Client: What surface of the target does this antibody Fv cover?

Consultant: The target is an acylphosphatase from Hyphomicrobiales, and the binder lies across two helical stretches and the loop that follows the second. All the structures and binding outcomes here come from computation, and none is measured.

Client: Here is the target sequence: MTDNATKTTFRFSGRLSPQSFRALAENRAARLALQIDILTLDERAAEIRVHGPEALIGAFEMALSLGPYDCMILDIATSPA

And here is the starting design: VH: EVQLVQSGAEVKKPGSSVKVSCKASGGILIIYLYSWVRQAPGQGLEWMGVIFPIRGLLNYAQKFQGRVTITADESTSTAYMELSSLRSEDTAVYYCARDDPSSSSYAALVYWGQGTLVTVSS VL: NFMLTQPHSVSESPGKTVTISCTRSSGSITIDYVQWYQQRPGSAPTTVIYDDDERASGVPDRFSGSIDSSSNSASLTISGLKTEDEADYYCQSLDLLSFVIVFGGGTKLTVL

The two are predicted to dock like this:
């Protein structure tokens, strides 16, 4: 017994390509074995709820903060789910 | 096709500095991640640092913190690595390397420069 | 940061298959993508595999990469070995949280 699963909601704001950002989110979540729900996603922001071990959620946030080359992330807001 | 062309070999005295350039052909420099990697004779690859201009990311390996400065000049599409307070153990081939948009890794060094030999001797 | 451990050397006969391992010391190998570079004597490294299993342009399909979660390792497999494959091979990954690039120590492949 080591990892506590947690839920965290992120809001990534900036200039997004929705198709590219969704693909990044889904691919990284699958690789990290995290559950995600994409709550909203448009050209200005994405809200994503993430469930899993806290350390892996941190890795997910970092990967998405860099974004794909056709996205620019200007701000990230975090809240407990 | 991207080509990374580095400045020529240099011979330096201990205590001096060297600044190696890496000119990228065929693209906008600020949207890519650039890393500097060195290789001492007979040794493996050693990462020195990274710049990712559009993301405002600049990070150095702890071993070089305080001695290395990595910069990029958008107007000339050129990245630079400057290493100060040179010692004989800094004798190495210095490489620049760049990522590629097709990679899902932020640090896949898909394109490599030809290398720059820096020799530090008295 | 984690370390990537490779065998110091491997050897195999032409036409055979070799596998070079790359074991991650802490955290899961699946967290960060693994790349493989080839370096022939006197030359700059070139990329052979990126993103775990994607071949770089011009790399023959006898080169392949894979990830094994149970052993916490990545592997580079070269089938149909040719004498031109004799080189040093490095695995590499990114510690994403600290943004530090990590190289393995390198493996010298000898084709005998």
């Amino acid at each position: 017994m080591t990892d506590n699963a947690t839920k965290t909601t992120f809001r990534f704001s900036g200039r997004l390509s929705p198709q590219s950002f969704r693909a990044l989110a889904e691919n990284r979540a699958a690789r990290l074995a995290l559950q995600i729900d994409i709550l909203t996603l448009d050209e200005r922001a994405a809200e994503i709820r993430v469930h899993g071990p806290e350390a892996l959620i941190g890795a997910f946030e970092m990967a998405l903060s860099l974004g794909p080359y056709d996205c620019m992330i200007l701000d990230i807001a975090t809240s407990p789910a | 096709e991207v080509q990374l062309v580095q400045s020529g070999a240099e011979v330096k005295k201990p205590g001096s500095s060297v600044k190696v350039s890496c000119k990228a052909s065929g693209g906008i420099l600020i949207i890519y991640l650039y890393s500097w990697v060195r290789q001492a004779p007979g040794q493996g690859l050693e990462w020195m640092g990274v710049i990712f201009p559009i993301r405002g990311l600049l990070n150095y390996a702890q071993k070089f913190q305080g001695r290395v400065t990595i910069t990029a000049d958008e107007s000339t599409s050129t990245a630079y690595m400057e290493l100060s307070s040179l010692r004989s153990e800094d004798t190495a081939v210095y490489y620049c390397a760049r990522d590629d948009p097709s990679s899902s890794s932020y640090a896949a060094l898909v394109y490599w420069g030809q290398g720059t030999l820096v020799t530090v001797s008295s | 940061n984690f370390m990537l451990t490779q065998p110091h050397s491997v050897s195999e006969s032409p036409g055979k298959t070799v596998t070079i391992s790359c074991t991650r010391s802490s955290g899961s190998i699946t967290i960060d993508y693994v790349q493989w570079y080839q370096q022939r004597p006197g030359s700059a490294p070139t990329t052979v595999i990126y993103d775990d299993d994607e071949r770089a342009s011009g790399v023959p399909d006898r080169f392949s990469g894979s990830i094994d979660s149970s052993s916490n390792s990545a592997s580079l497999t070269i089938s149909g070995l040719k004498t031109e494959d004799e080189a040093d091979y490095y695995c590499q990954s990114l510690d994403l949280l600290s943004f530090v690039i990590v190289f393995g120590g390198g493996t010298k492949l000898t084709v005998l």

Numbering is sequential along each chain, and the reference is the best design so far. Might a mutant with light-chain L to E at position 96 be expected to bind more poorly?

Consultant: Yes, poorer binding is expected. Light-chain L96 rests against the target's M62 and A63, whereas the mutant has no reliably predicted pose. A charged carboxylate probably suits that nonpolar patch badly. Leucine stays.

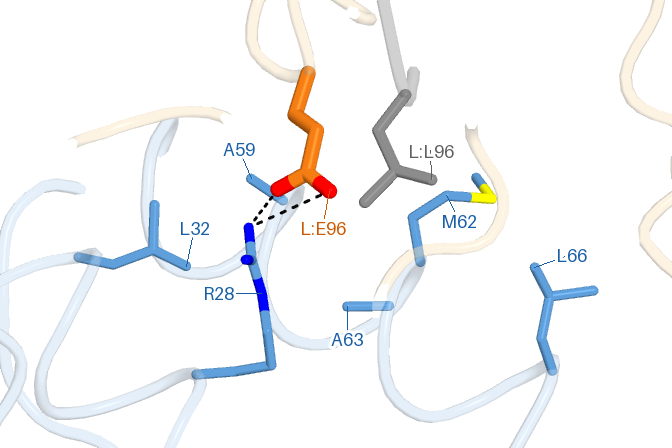
Light-chain L to E at position 96, with the old side chain gray, the new one orange, and target residues including M62 and A63 blue. These views use one predicted model apiece and draw its polar contacts as dashes; the discussion ignores those that don't recur across predictions.

Client: Does light-chain D to Y at position 32 disrupt association with the target?

Consultant: Yes, the prediction is severe disruption. Light-chain D32, in CDR-L1, makes a backbone hydrogen bond to the target's R31. With tyrosine, the binder cannot be placed with confidence. Added bulk or the loss of negative charge near the target's arginines could be responsible. Aspartate stays.

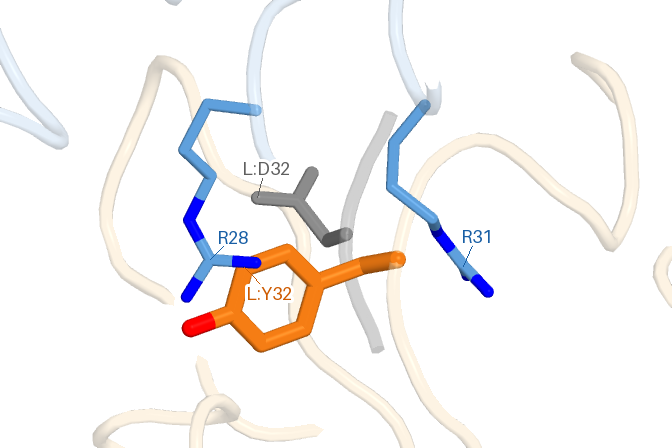
Light-chain D to Y at position 32, with target R28 and R31.

Client: Is light-chain T to Q at position 30 deleterious to binding?

Consultant: No, it is predicted to be neutral. Both residues make a backbone hydrogen bond to the target's R31, which plausibly depends little on the side chain. The reference keeps threonine.

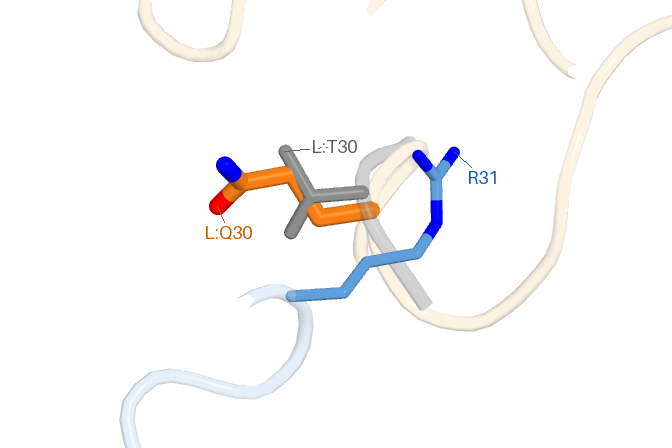
Light-chain T to Q at position 30, with target R31.

Client: Is light-chain Y to A at position 33 likely to be harmful?

Consultant: Yes, weaker binding is predicted. Light-chain Y33 lies against the target's R28 and R31, while alanine only grazes R31. Heavy-chain F52 gains contact with target L66, but hydrogen bonds disappear from heavy-chain R55 to target G67 and P68, and from heavy-chain S104 to target R28. The ring seems to give the arginines a broad face to rest on, and it is retained.

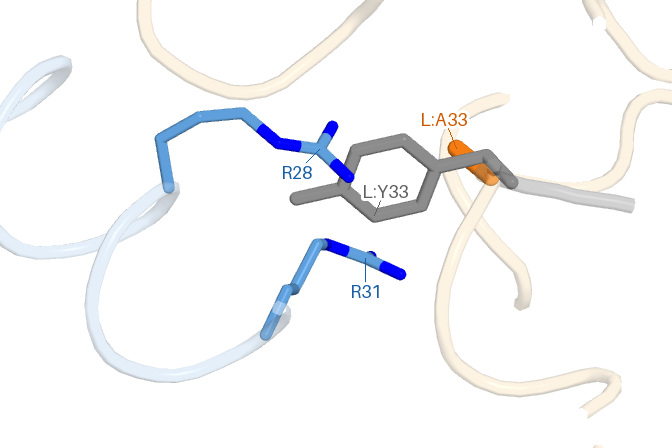
Light-chain Y to A at position 33, with target R28 and R31.

Client: Is light-chain L to M at position 96 a neutral change as far as binding goes?

Consultant: Yes, neutral in the prediction. Methionine keeps the contacts with target M62 and A63 and adds A59, consistent with this patch accepting another hydrophobic side chain. Elsewhere, heavy-chain F52 meets target L66 and heavy-chain Y106 hydrogen-bonds to the backbone of target G67, while heavy-chain R55 loses its bonds to target G67 and P68. The reference is unchanged.

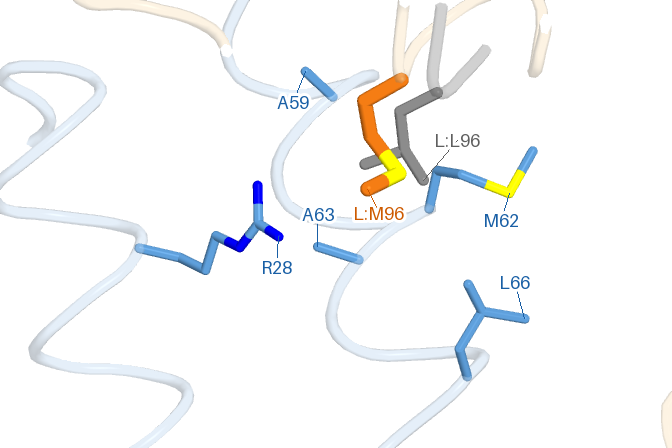
Light-chain L to M at position 96, with target A59, M62 and A63.

Client: Might light-chain L to D at position 96 be expected to weaken binding?

Consultant: Yes, far poorer binding is expected. Leucine's fit against target M62 and A63 gives way to an uncertain pose. Like glutamate, aspartate brings charge to a nonpolar surface, and its shorter side chain may cover that surface even less well. Leucine remains.

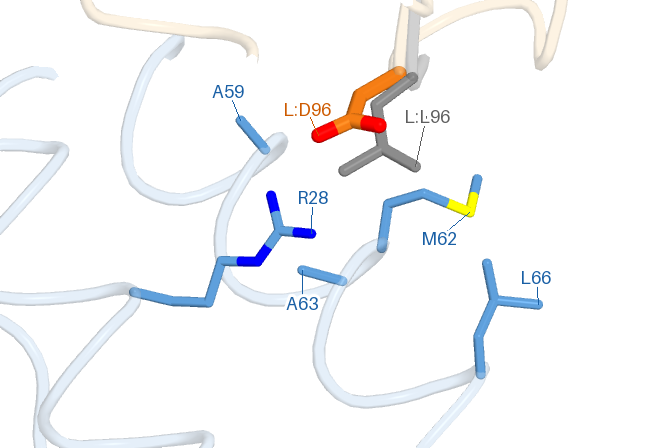
Light-chain L to D at position 96, overlaid on the reference pose, with target A59, M62 and A63.

Client: Does heavy-chain V to I at position 110 disrupt association?

Consultant: No, association is predicted to improve. Neither residue makes a consistent target contact from this CDR-H3 position. Elsewhere, light-chain D32 gains a salt bridge with target R28, and light-chain L96 reaches target A59. The larger side chain may adjust packing within the antibody, though that is an inference. This mutant becomes the reference.

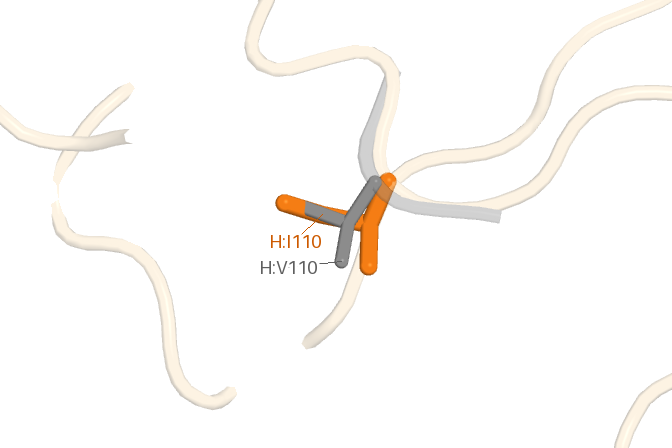
Heavy-chain V to I at position 110, with no target residue near enough to show.

Client: Is heavy-chain I to S at position 31 deleterious?

Consultant: No, it is computed to be advantageous. Both residues only brush the target's Y69 from CDR-H1. Light-chain Y33 picks up packing against target R28, a contact also seen in the starting design, but the contacts do not clearly explain the gain. Serine is carried forward alongside heavy-chain I110.

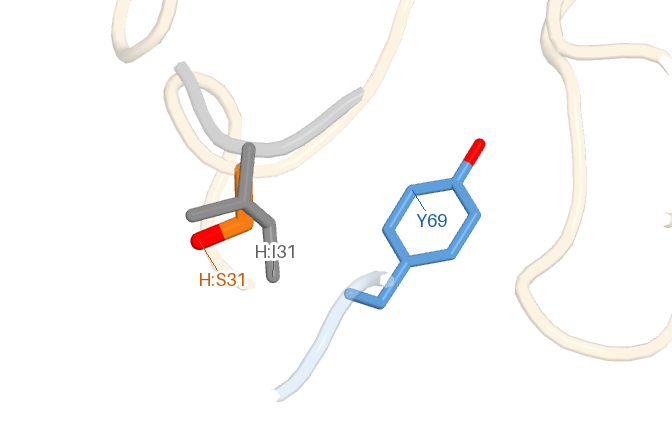
Heavy-chain I to S at position 31, with target Y69.

Client: Is heavy-chain D to L at position 99 likely to harm binding?

Consultant: Yes, it is expected to be harmful. In the reference, this CDR-H3 aspartate hydrogen-bonds to the target's Y69. Leucine's side chain cannot accept that bond and finds no lasting target contact, which probably accounts for the decline. Aspartate is kept.

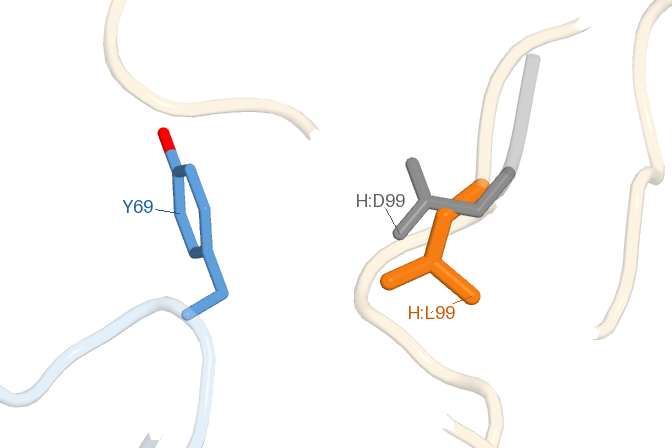
Heavy-chain D to L at position 99, with target Y69.

Client: On the current reference, is light-chain L to M at position 96 a neutral change?

Consultant: Yes, predicted binding is again about the same. Both side chains cover target A59, M62 and A63, although neighbouring light-chain L97 loses its contact with A59. Either hydrophobic residue seems to serve, and the reference keeps leucine.

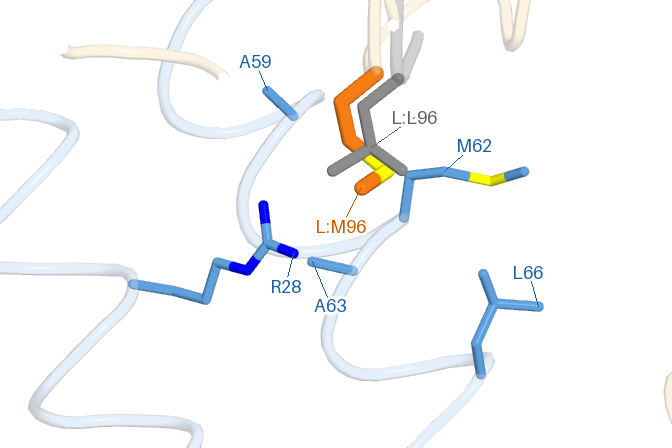
Light-chain L to M at position 96, with target A59, M62, A63 and L66.

Client: Might the mutant with light-chain I to D at position 29 bind more poorly?

Consultant: Yes, much poorer binding is expected. Light-chain I29 makes only marginal contact with target R31, yet the mutant has no dependable pose. Direct contact hardly explains that. Isoleucine may support the shape of CDR-L1 from within, where a charge would be costly. It stays.

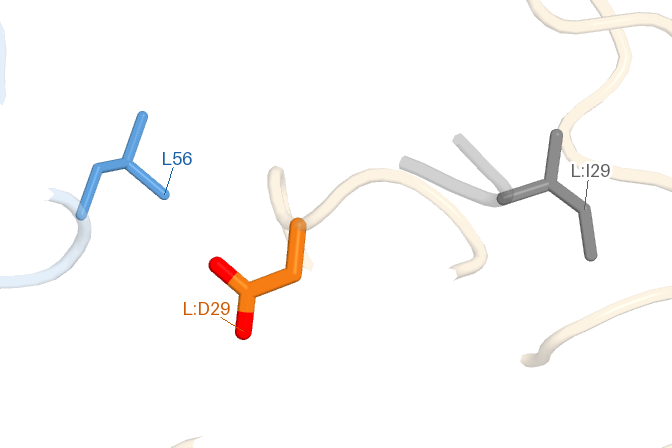
Light-chain I to D at position 29, overlaid on the reference pose, with target L56.

Client: Does heavy-chain R to L at position 55 disrupt association?

Consultant: Yes, modelled association is badly disrupted. This CDR-H2 arginine hydrogen-bonds to the target backbone at L66, P68 and C71, and also leans on L66. Leucine yields no convincing pose, probably because its side chain has no donors for the loop's carbonyl oxygens. The mutation is dropped.

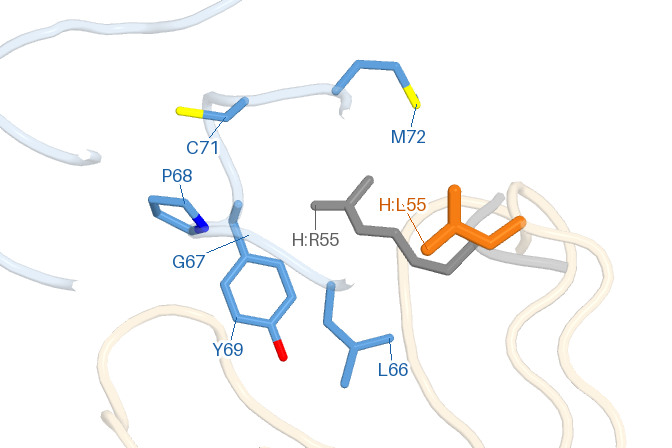
Heavy-chain R to L at position 55, overlaid on the reference pose, with target L66, P68 and C71.

Client: Is heavy-chain R to Q at position 55 deleterious?

Consultant: Yes, it is predicted to be deleterious, though less so than leucine. Glutamine still touches target L66, but the bonds to the loop backbone are gone. Heavy-chain F52 gains contact with target L66, while heavy-chain D99 loses its bond to target Y69. Polarity alone apparently cannot replace arginine's reach and array of donors, so arginine stays.

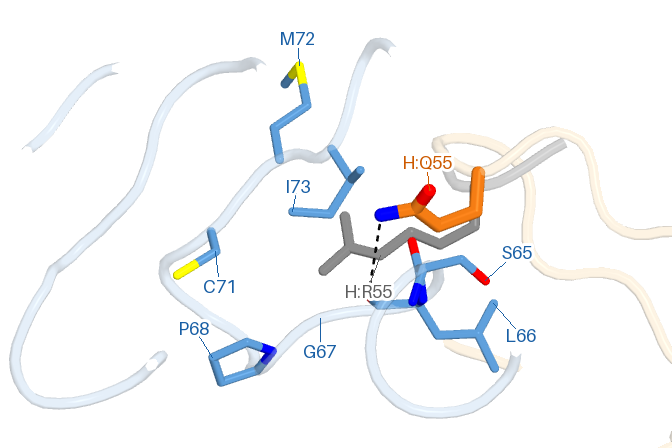
Heavy-chain R to Q at position 55, with target L66, P68 and C71.

Client: Is heavy-chain P to G at position 101 likely to be harmful?

Consultant: Yes, binding is expected to suffer. The proline ring sits against the target's Y69, which glycine scarcely reaches. Glycine removes a packing surface and may also loosen CDR-H3. Proline is retained.

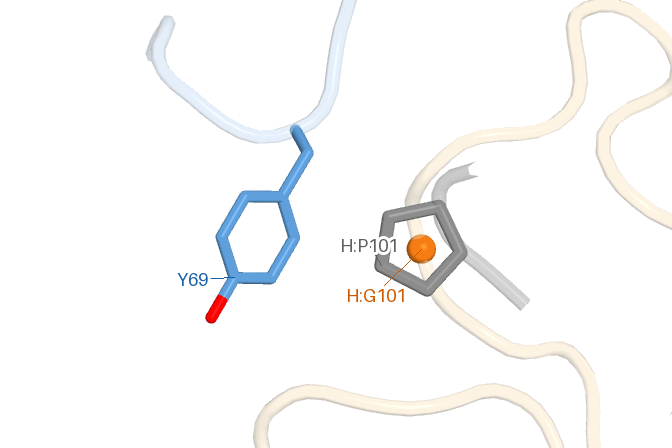
Heavy-chain P to G at position 101, with target Y69.

Client: Is heavy-chain S to I at position 105 neutral for binding?

Consultant: No, it is predicted to be strongly detrimental. Serine lightly touches target R28, and isoleucine only skims L24 and R28. Light-chain I31 gains a backbone hydrogen bond to target R28, but heavy-chain S104 loses its own, and light-chain L97 loses contact with target G58. The branched side chain may displace CDR-H3 without packing usefully. Serine stays.

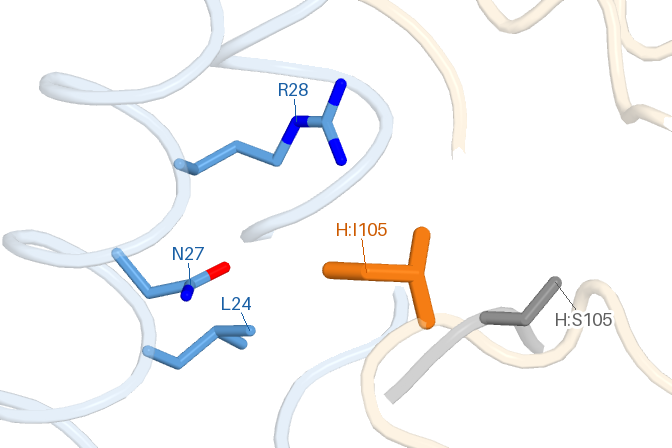
Heavy-chain S to I at position 105, with target L24, N27 and R28.

Client: Might heavy-chain S to Y at position 104 be expected to give poorer binding?

Consultant: Yes, poorer binding is expected. Tyrosine preserves the backbone hydrogen bond to target R28 and adds packing against target L24 and N27, so the contacts do not explain the result. Touching more of the target does not guarantee a better prediction. The reference keeps serine.

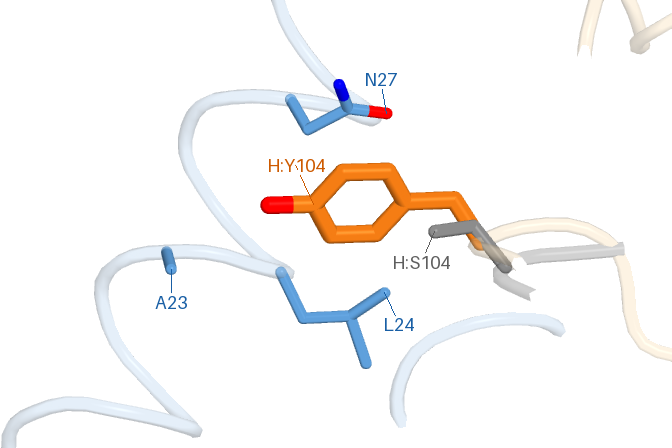
Heavy-chain S to Y at position 104, with target A23, L24 and N27.

Client: Does light-chain Y to F at position 33 disrupt association?

Consultant: Yes, computed association is weaker. In the current reference, the tyrosine lies against target R28 and R31 and hydrogen-bonds to target N27. Phenylalanine keeps the packing but lacks that bond, suggesting that the hydroxyl matters in its own right. Tyrosine stays.

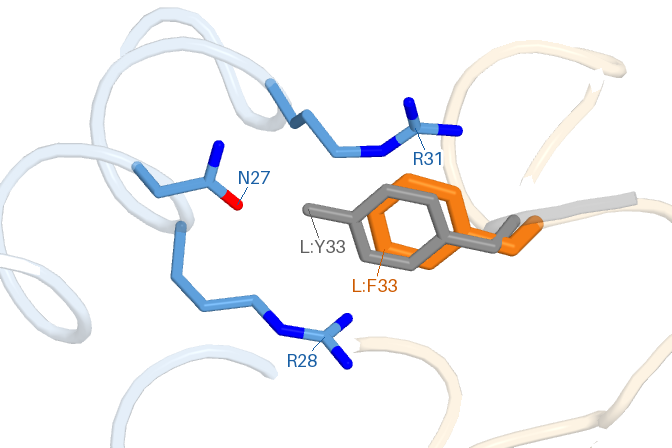
Light-chain Y to F at position 33, with target N27, R28 and R31.

Client: Is light-chain I to Y at position 31 deleterious to binding?

Consultant: No, it is predicted to be advantageous. Both residues nestle against the target's L32 and L56, and light-chain L97 gains contact with target A55. The aromatic ring may cover those leucines more fully. This mutant becomes the reference.

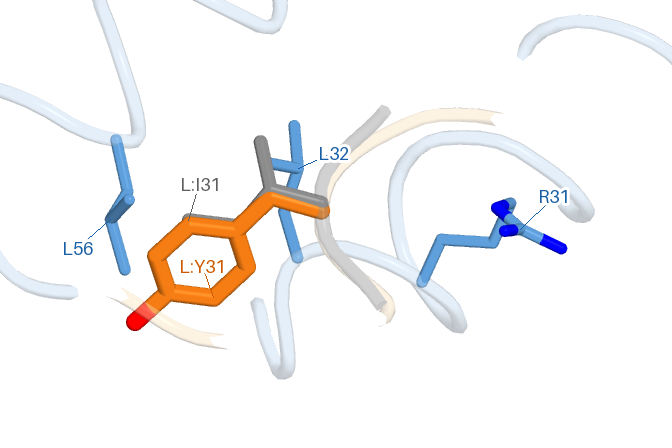
Light-chain I to Y at position 31, with target R31, L32 and L56.

Client: Which design ranks best overall?

Consultant: The one combining heavy-chain V to I at position 110, heavy-chain I to S at position 31 and light-chain I to Y at position 31. Its predicted binding is far better than the starting design's, and its interface is modelled with confidence.

Its sequence is: VH: EVQLVQSGAEVKKPGSSVKVSCKASGGILISYLYSWVRQAPGQGLEWMGVIFPIRGLLNYAQKFQGRVTITADESTSTAYMELSSLRSEDTAVYYCARDDPSSSSYAALIYWGQGTLVTVSS VL: NFMLTQPHSVSESPGKTVTISCTRSSGSITYDYVQWYQQRPGSAPTTVIYDDDERASGVPDRFSGSIDSSSNSASLTISGLKTEDEADYYCQSLDLLSFVIVFGGGTKLTVL

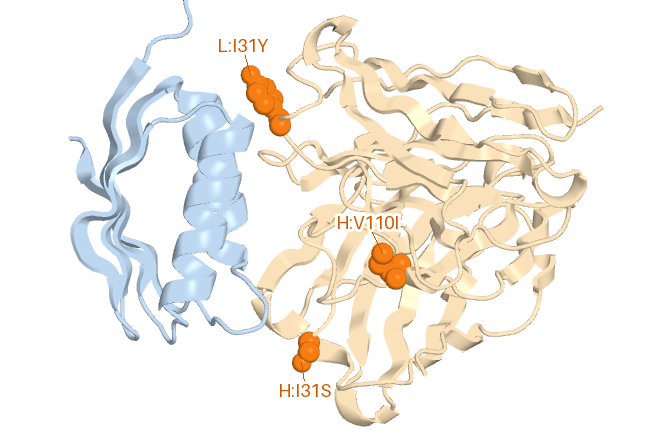
The whole final complex, with the target pale blue, the binder pale orange and side chains that differ from the start as orange spheres.

Client: So what does this target want from a binder?

Consultant: At the target's loop, the predictions favor heavy-chain R55 donating hydrogen bonds to the backbone, with heavy-chain D99 bonding to target Y69 and heavy-chain P101 packing against it.

Around target N27, R28 and R31, they favor light-chain Y33, hydroxyl included, and acidic light-chain D32, which pairs with R28. Light-chain D52 pairs with target R31, and heavy-chain Y106 spans both helices, though no mutant tests either.

On the nonpolar helical surface, they favor leucine or methionine at light-chain position 96 and tyrosine at light-chain position 31. Where direct contact is slight or absent, they prefer isoleucine at light-chain position 29 and heavy-chain position 110, and serine at heavy-chain position 31.

They argue against acidic residues at light-chain positions 29 and 96, bulky replacements for the serines at heavy-chain positions 104 and 105, and giving up the side chains that hydrogen-bond to the target's loop.